The target was 5-hydroxyisourate hydrolase: MKSISTHILDVSRGRPAAGVHVKLDHLSQGDFKRAAVGVTDADGRIRDWQFTLVAGTWRIRFETAAYFENLKEPYFYPYVEIVFDVHDASQHYHVPLLLSAYGFSTYRGS

The starting binder was an antibody Fv: VH: EVQLVQSGAEVKKPGSSVKVSCKASGGNFRSYYLSWVRQAPGQGLEWMGGIDLRDGITNYAQKFQGRVTITADESTSTAYMELSSLRSEDTAVYYCARSSLADFALLGSWGQGTLVTVSS VL: NFMLTQPHSVSESPGKTVTISCTRSSGSITSTLVYWYQQRPGSAPTTVIYRNDQRPSGVPDRFSGSIDSSSNSASLTISGLKTEDEADYYCQSYSTSGAELVFGGGTKLTVL

Here is the predicted structure of the unmutated complex.
């Protein structure tokens, strides 16, 4: 049912990043179109965002600045974007964010 | 302090178009999401659409898809809403409202409203 | 898309407590966040609750928001009612598909 999922872990604190607004876009005819929005829950995950997965280029944008501002921490990134390709729209694509104030990592999970 | 100042009231005939402006002061114009919300006399609030000012992506309520166009001009810090093919039921006060990009659904600042009257 | 249904009007005496409901027609109320606005005649709306239960600076703590998943609804509760609380109140949420914002029909609060 879900075809793209994410999880945000605050690696400097060793816990999920809750309350982060996340936007999902699909590249269509040269322009990104907003496919879905969500907010990370207490486990750092997004429940029940719905969209039609199609092959092509997708982008997840994490609005991470407000997270660090609420913690009263300095941070480097105003937001984080991850762009990835979906070749087979029948698969599930897990795209997590390992987040700290001055660095991040991502990978294709499972 | 953030202020959203809208253009003045308009009287329009059925079948015409109207373009309402919303000038933002305070803060970085590109740091926000901007929505248009209308309210017919004695009626509730109705979201028409919005624009992410950071990347220009627009979203429209399905009801208004094809009739509404939302644009922005960063050089003047002004957003616009154009509604075409006006009918008498489009008589309403049209508000612009602003959200931070971190919470696009929170309409935290509102313009004063623009009355558009559509009459024959 | 879904609808948010509010009572058309509610009334209560000063000093008492009122609760305004906001029921979601399809999909779960817990899948998105709920926002509440107050609108006085002739004025633009102002925020009284955001993200289900948070108060902006300047909003009295007698305003509170809550979610009830079993009834698929949100509620705005105003305790210690004052005559200046007389206004229209709107709940609002959004569709996760396409990011469309959705308002409830509004509730006229009369303080008698």
């Amino acid at each position: 049912m879900k075809s793209i999922s994410t999880h945000i872990l605050d690696v400097s604190r060793g816990r999920p990043a809750a309350g982060v607004h996340v936007k999902l876009d699909h590249l269509s005819q040269g322009d990104f179109k907003r496919a879905a929005v969500g907010v990370t829950d207490a486990d750092g995950r997004i429940r029940d965002w719905q969209f039609t997965l199609v092959a092509g280029t997708w982008r997840i944008r994490f609005e991470t600045a407000a997270y660090f501002e609420n913690l009263k921490e300095p941070y480097f990134y105003p937001y984080v974007e991850i762009v990835f390709d979906v070749h087979d729209a029948s698969q599930h694509y897990h795209v997590p964010l390992l987040l700290s104030a001055y660095g991040f990592s991502t990978y294709r999970g499972s | 302090e953030v202020q959203l100042v809208q253009s003045g009231a308009e009287v329009k005939k059925p079948g015409s178009s109207v373009k309402v402006s919303c000038k933002a002061s305070g803060g970085n114009f590109r740091s926000y999401y901007l929505s248009w919300v209308r309210q017919a006399p004695g009626q509730g609030l109705e979201w028409m659409g919005g624009i992410d000012l950071r990347d220009g992506i627009t979203n429209y309520a399905q009801k208004f898809q094809g009739r509404v166009t939302i644009t922005a001009d960063e050089s003047t810090s002004t957003a616009y809403m154009e509604l075409s093919s006006l009918r008498s039921e489009d008589t309403a006060v049209y508000y612009c409202a602003r959200s931070s990009l971190a919470d696009f659904a929170l309409l935290g600042s509102w313009g004063q409203g623009t009355l558009v009257t559509v009459s024959s | 898309n879904f609808m948010l249904t509010q009572p058309h009007s509610v009334s209560e005496s000063p000093g008492k407590t009122v609760t305004i409901s906001c029921t979601r027609s399809s999909g779960s109320i817990t899948s998105t966040l709920v926002y509440w606005y107050q609108q006085r005649p002739g004025s633009a709306p102002t925020t009284v609750i955001y993200r289900n239960d948070q108060r902006p600076s300047g909003v009295p703590d007698r305003f509170s928001g809550s979610i009830d998943s079993s009834s698929n609804s949100a509620s705005l509760t105003i305790s210690g009612l004052k005559t200046e609380d007389e206004a229209d109140y709107y709940c609002q949420s959004y569709s996760t598909s396409g990011a469309e914002l959705v308002f409830g029909g509004g509730t006229k609060l009369t303080v008698l």

The site lay mostly across the target's strands, with a basic cluster of K23, R34, R59 and R61, and a more hydrophobic stretch around V37 and V39. At the start, CDR-H2 faced the cluster, CDR-H3 reached H21, K23 and V37, and CDR-L3 ran along A35 and V37.

I'll mark binder residues VH or VL, numbered sequentially along each chain, and leave target residues unmarked. The template means the best design so far. Every structure, gain, loss and tie here was computed, not measured.

The first trial, VH L101F, did not alter the predicted association relative to the template. In CDR-H3, the leucine had hydrogen-bonded to K23 through its backbone, whereas phenylalanine rested against E63. That looked like an even trade, and the template stayed.

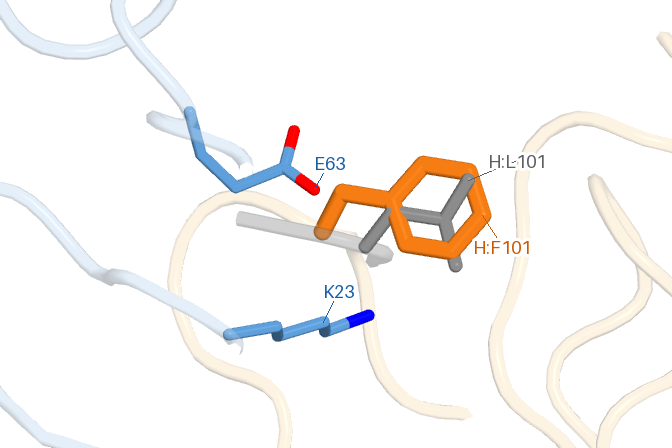
VH L101F beside K23 and E63, with the old side chain gray, the new one orange and target residues blue. Each close-up shows one of several predicted models, with close polar atoms joined by dashes; the description keeps to bonds found in a majority of the models.

VH L101N/VL R51L yielded a binder predicted to match the template, and was not kept. Asparagine still offered K23 a hydrogen bond, and the CDR-L2 arginine had only grazed H21, so little seemed to be at stake, although VH R54 also stopped leaning on R61.

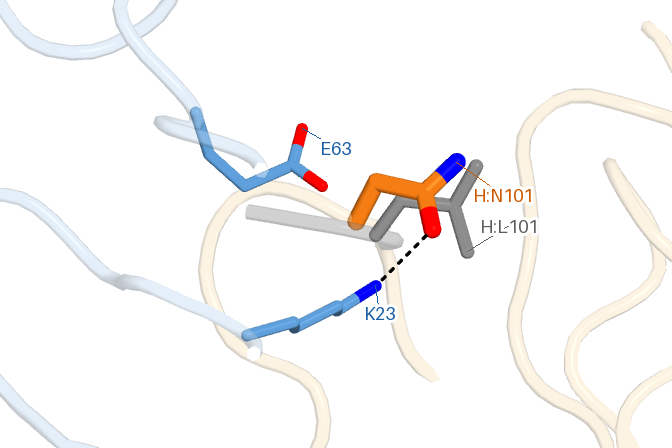
VH L101N with K23 and E63.

VL T30G left modelled binding essentially unchanged and was set aside. Neither residue at this CDR-L1 position made lasting contact with the target. Elsewhere, VH D103 lost its packing against H21 at no apparent cost.

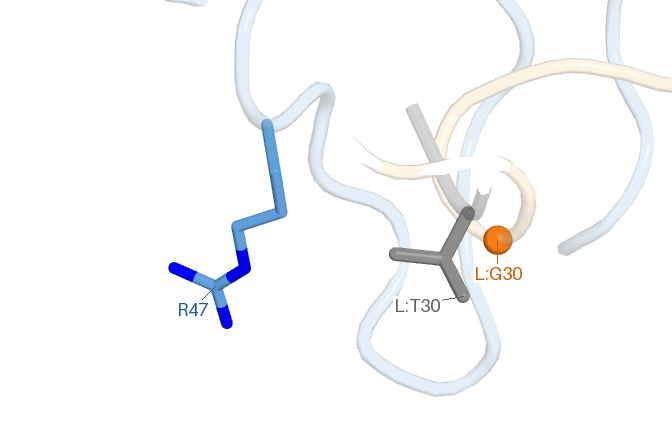
VL T30G with R47.

VL A99G made the binder superior in predicted binding, and became the template. The CDR-L3 alanine had sat against V37, which glycine only brushed. Meanwhile VH D103 gained a hydrogen bond to H21 and VL T96 gained one to the D48 backbone, while VH A102 lost its backbone bond to H21. Removing a methyl group may have let both loops settle differently.

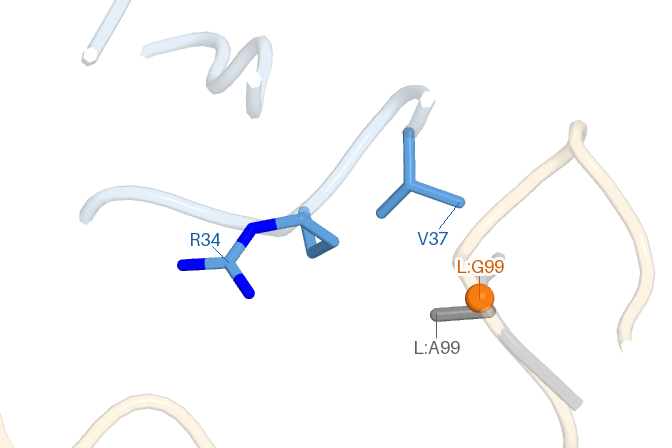
VL A99G with R34 and V37.

Relative to this template, VH R54F greatly weakened the predicted association. The CDR-H2 arginine had formed a salt bridge with E63 and lain against Y79 and the like-charged R61. The variant could not be placed reliably, so a poor fit for the rigid, nonpolar ring remained only a guess.

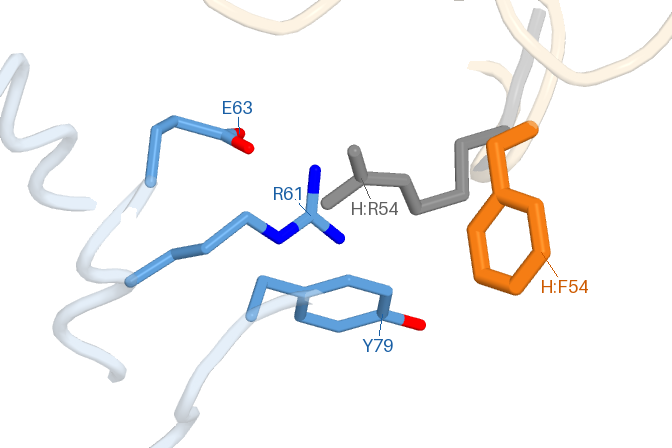
VH R54F laid onto the template's pose, with R61, E63 and Y79.

VH L101F/VL S95T yielded a tighter binder in the model, and both replacements were carried forward. Phenylalanine again met E63, while the CDR-L3 threonine, like serine, scarcely reached V37. VH A102 regained its bond to H21, VH D103 lost its own, and VH D55 lost a salt bridge to R34. These exchanges did not explain the gain. Since VH L101F had been neutral on an earlier template and VL S95T was never tried alone, neither could take sole credit.

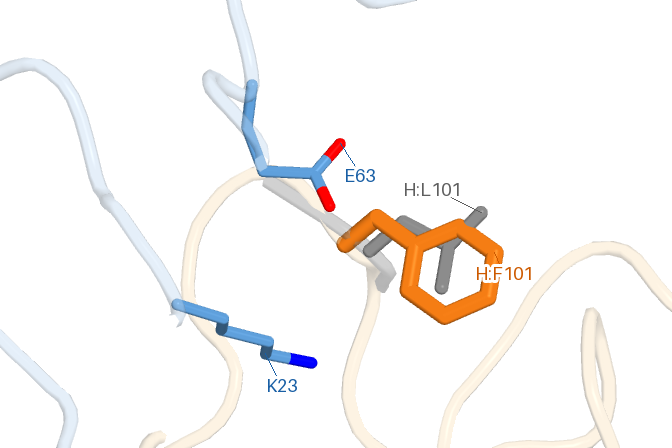
VH L101F with K23 and E63.

VH Y33D strengthened predicted binding and joined the template. The CDR-H1 tyrosine had hardly engaged K23, but aspartate formed a salt bridge with it. The bridge from VH D55 to R34 returned, and VH F101 and VH A102 settled against the helical A65 and A66, with VH A102 releasing H21. Another carboxylate plausibly suited such a positive surface.

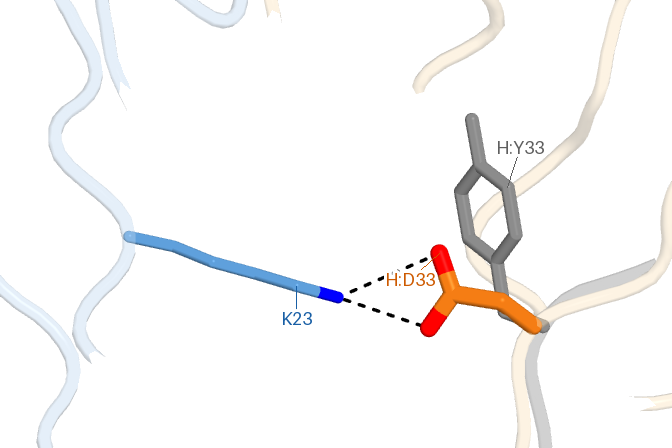
VH Y33D with K23.

In terms of predicted binding, VH F104R/VL G99R made the binder far inferior to the template. The CDR-H3 phenylalanine had covered K23 and V37, with the glycine just within reach of V37. No trustworthy pose emerged for the variant. Two long, positive side chains probably sat badly between a valine and a basic cluster, though either could have done most of the damage.

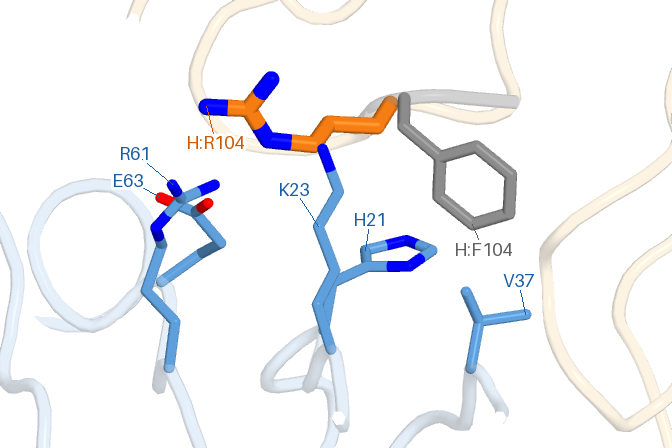
VH F104R laid onto the template's pose, with H21, K23, V37, R61 and E63.

Against the same template, VH D52F/VH I57V sharply weakened the computed association. The CDR-H2 aspartate had bridged K23, R34 and R61 at once, while phenylalanine merely lay against R61. VH D55 lost R34 too. Valine preserved the isoleucine's contacts with F32 and R34, so the aspartate's replacement was the likelier cause, although this trial did not isolate it.

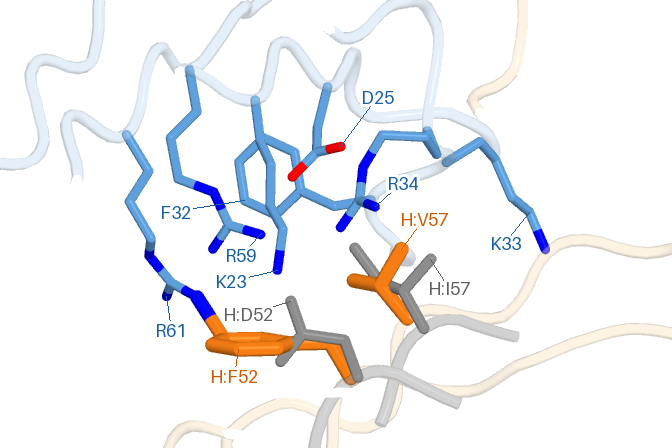
VH D52F/VH I57V with K23, F32, R34, R59 and R61.

VH I57P/VH F104Y yielded a binder expected to be looser than the template. Proline kept F32 but gave up R34, which also lost its bridge to VH D55. Tyrosine retained the phenylalanine's contacts, adding H21 and a hydrogen bond to the G38 backbone. Proline's constrained backbone may have disturbed CDR-H2, but the tyrosine's effect could not be separated.

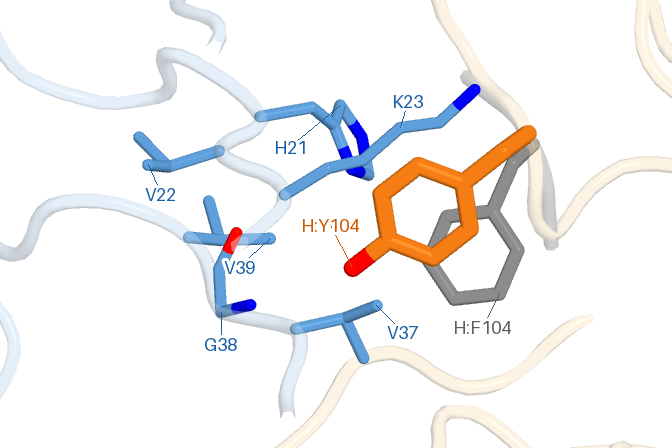
VH F104Y with H21, K23, V37 and G38.

VL Y94H/VL G98I weakened modelled binding. Histidine exchanged the tyrosine's packing against V37 for a hydrogen bond to H21. Isoleucine lost the glycine's backbone-to-backbone bond with A35 and only skimmed R34 and V37, while CDR-H3 lost its contacts with A65 and A66. Together, the replacements may have spoiled the fit of CDR-L3 along the strand.

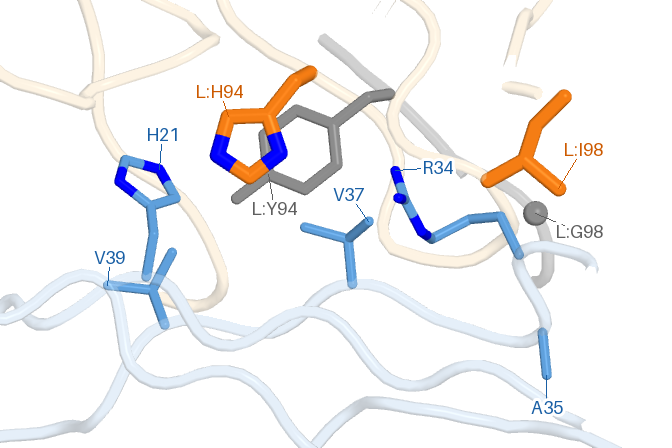
VL Y94H/VL G98I with H21, R34, A35 and V37.

VH I57D/VL G98D left the binder on par with the template in predicted binding, and was not adopted. VH D57 traded packing against F32 and R34 for a salt bridge to R59, and VL D98 leaned on R34 instead of bonding to A35. VH D33 lost its bridge to K23, and VH D52 lost those to K23 and R34. The contacts hardly accounted for a tie, though extra negative charge near the cluster may have compensated.

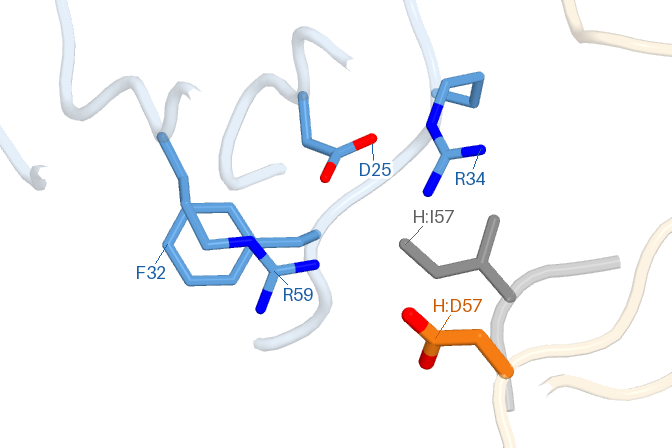
VH I57D with D25, F32, R34 and R59.

Relative to the template, VH D33R greatly weakened the expected association. The salt bridge to K23 vanished, and arginine brought a positive charge close to R34. The bridge from VH D55 to R34 and the contacts with A65 and A66 also went. With aspartate ahead of both tyrosine and arginine, charge seemed to govern this position.

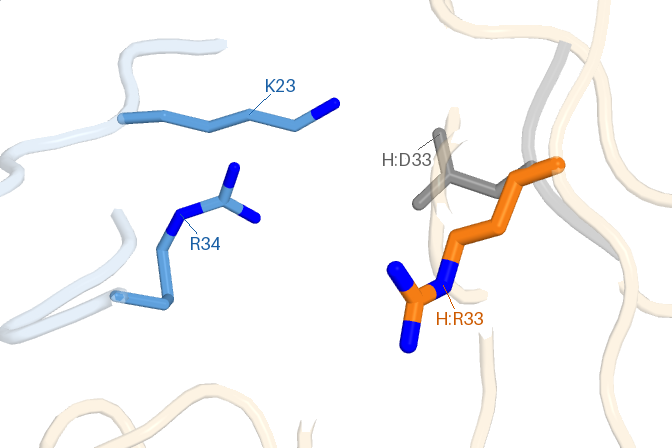
VH D33R with K23 and R34.

VL R51K yielded a binder computed to be equivalent, so the template stood. By now the arginine was hydrogen-bonding to H21 and the G19 backbone, whereas lysine made only glancing contact with H21. Those bonds apparently added little, as can happen when water competes for the same groups.

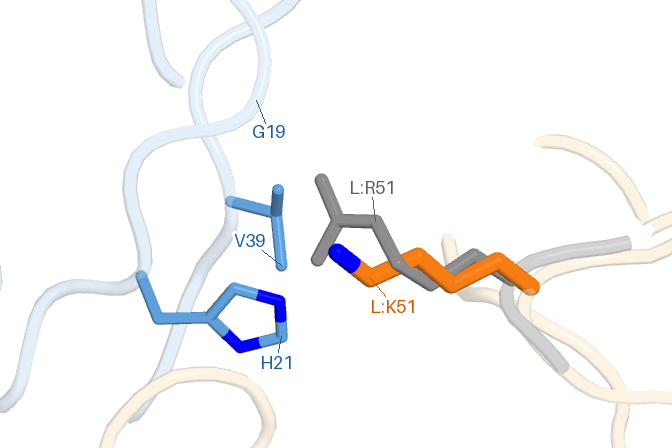
VL R51K with G19, H21 and V39.

VH R54Q left predicted binding about the same and was not retained. Glutamine kept the packing against R61 and Y79 and added a hydrogen bond to Y79, shedding both the bridge to E63 and the like charge beside R61. Given how phenylalanine had fared, a flexible polar side chain seemed to matter more than positive charge.

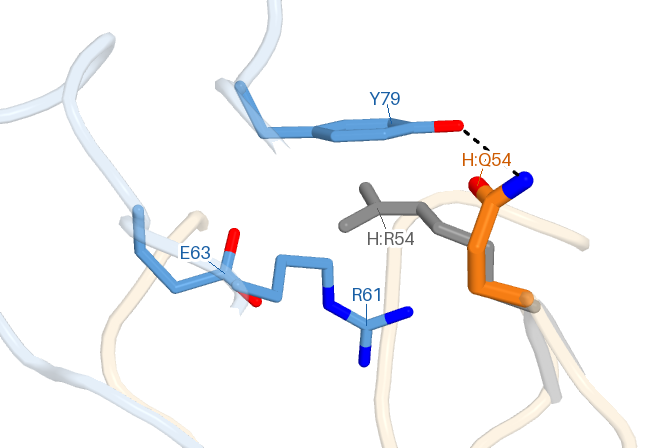
VH R54Q with R61, E63 and Y79.

VH D52Y made the binder far inferior to the template in modelled binding. Tyrosine lay against R61 and hydrogen-bonded to E63, but the bridges to K23, R34 and R61 were gone, and VH R54 and VH F104 lost their packing against R61 and K23, respectively. This time an aromatic replacement here sufficed by itself, probably through lost charge, added bulk or both.

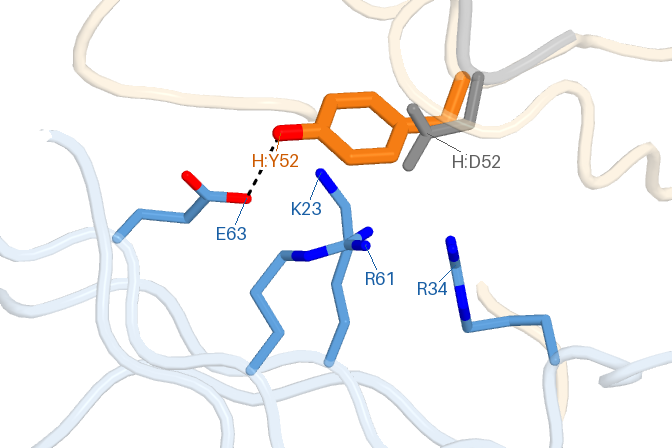
VH D52Y with K23, R34, R61 and E63.

The best design therefore carried VH Y33D/VH L101F/VL S95T/VL A99G. It had a confidently modelled interface and was predicted to bind far better than the start.

Its sequence was: VH: EVQLVQSGAEVKKPGSSVKVSCKASGGNFRSYDLSWVRQAPGQGLEWMGGIDLRDGITNYAQKFQGRVTITADESTSTAYMELSSLRSEDTAVYYCARSSFADFALLGSWGQGTLVTVSS VL: NFMLTQPHSVSESPGKTVTISCTRSSGSITSTLVYWYQQRPGSAPTTVIYRNDQRPSGVPDRFSGSIDSSSNSASLTISGLKTEDEADYYCQSYTTSGGELVFGGGTKLTVL

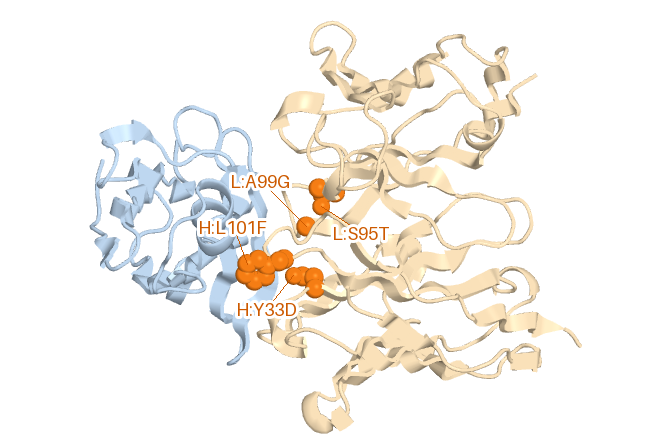
The final complex, with the target pale blue, the binder pale orange and side chains that differ from the start as orange spheres.

So what did this target want? Above all, the predictions favored small acidic side chains facing its basic cluster: VH D33 and VH D52, alongside VH D55, which was never varied. They accepted arginine or glutamine at VH 54, and were largely indifferent to the replacements at VL 30 and VL 51.

Around V37, the favored design kept the aromatic VH F104 and VL Y94, backbone hydrogen bonds from VL T96 and VL G98, and glycine at VL 99. VH F101 and VL T95 earned their place only as a pair.

The predictions argued against aromatic rings at VH 52, phenylalanine at VH 54 and arginine at VH 33. Less certainly, because these came from paired replacements, they also discouraged arginines near V37, proline at VH 57, and histidine at VL 94 together with isoleucine at VL 98.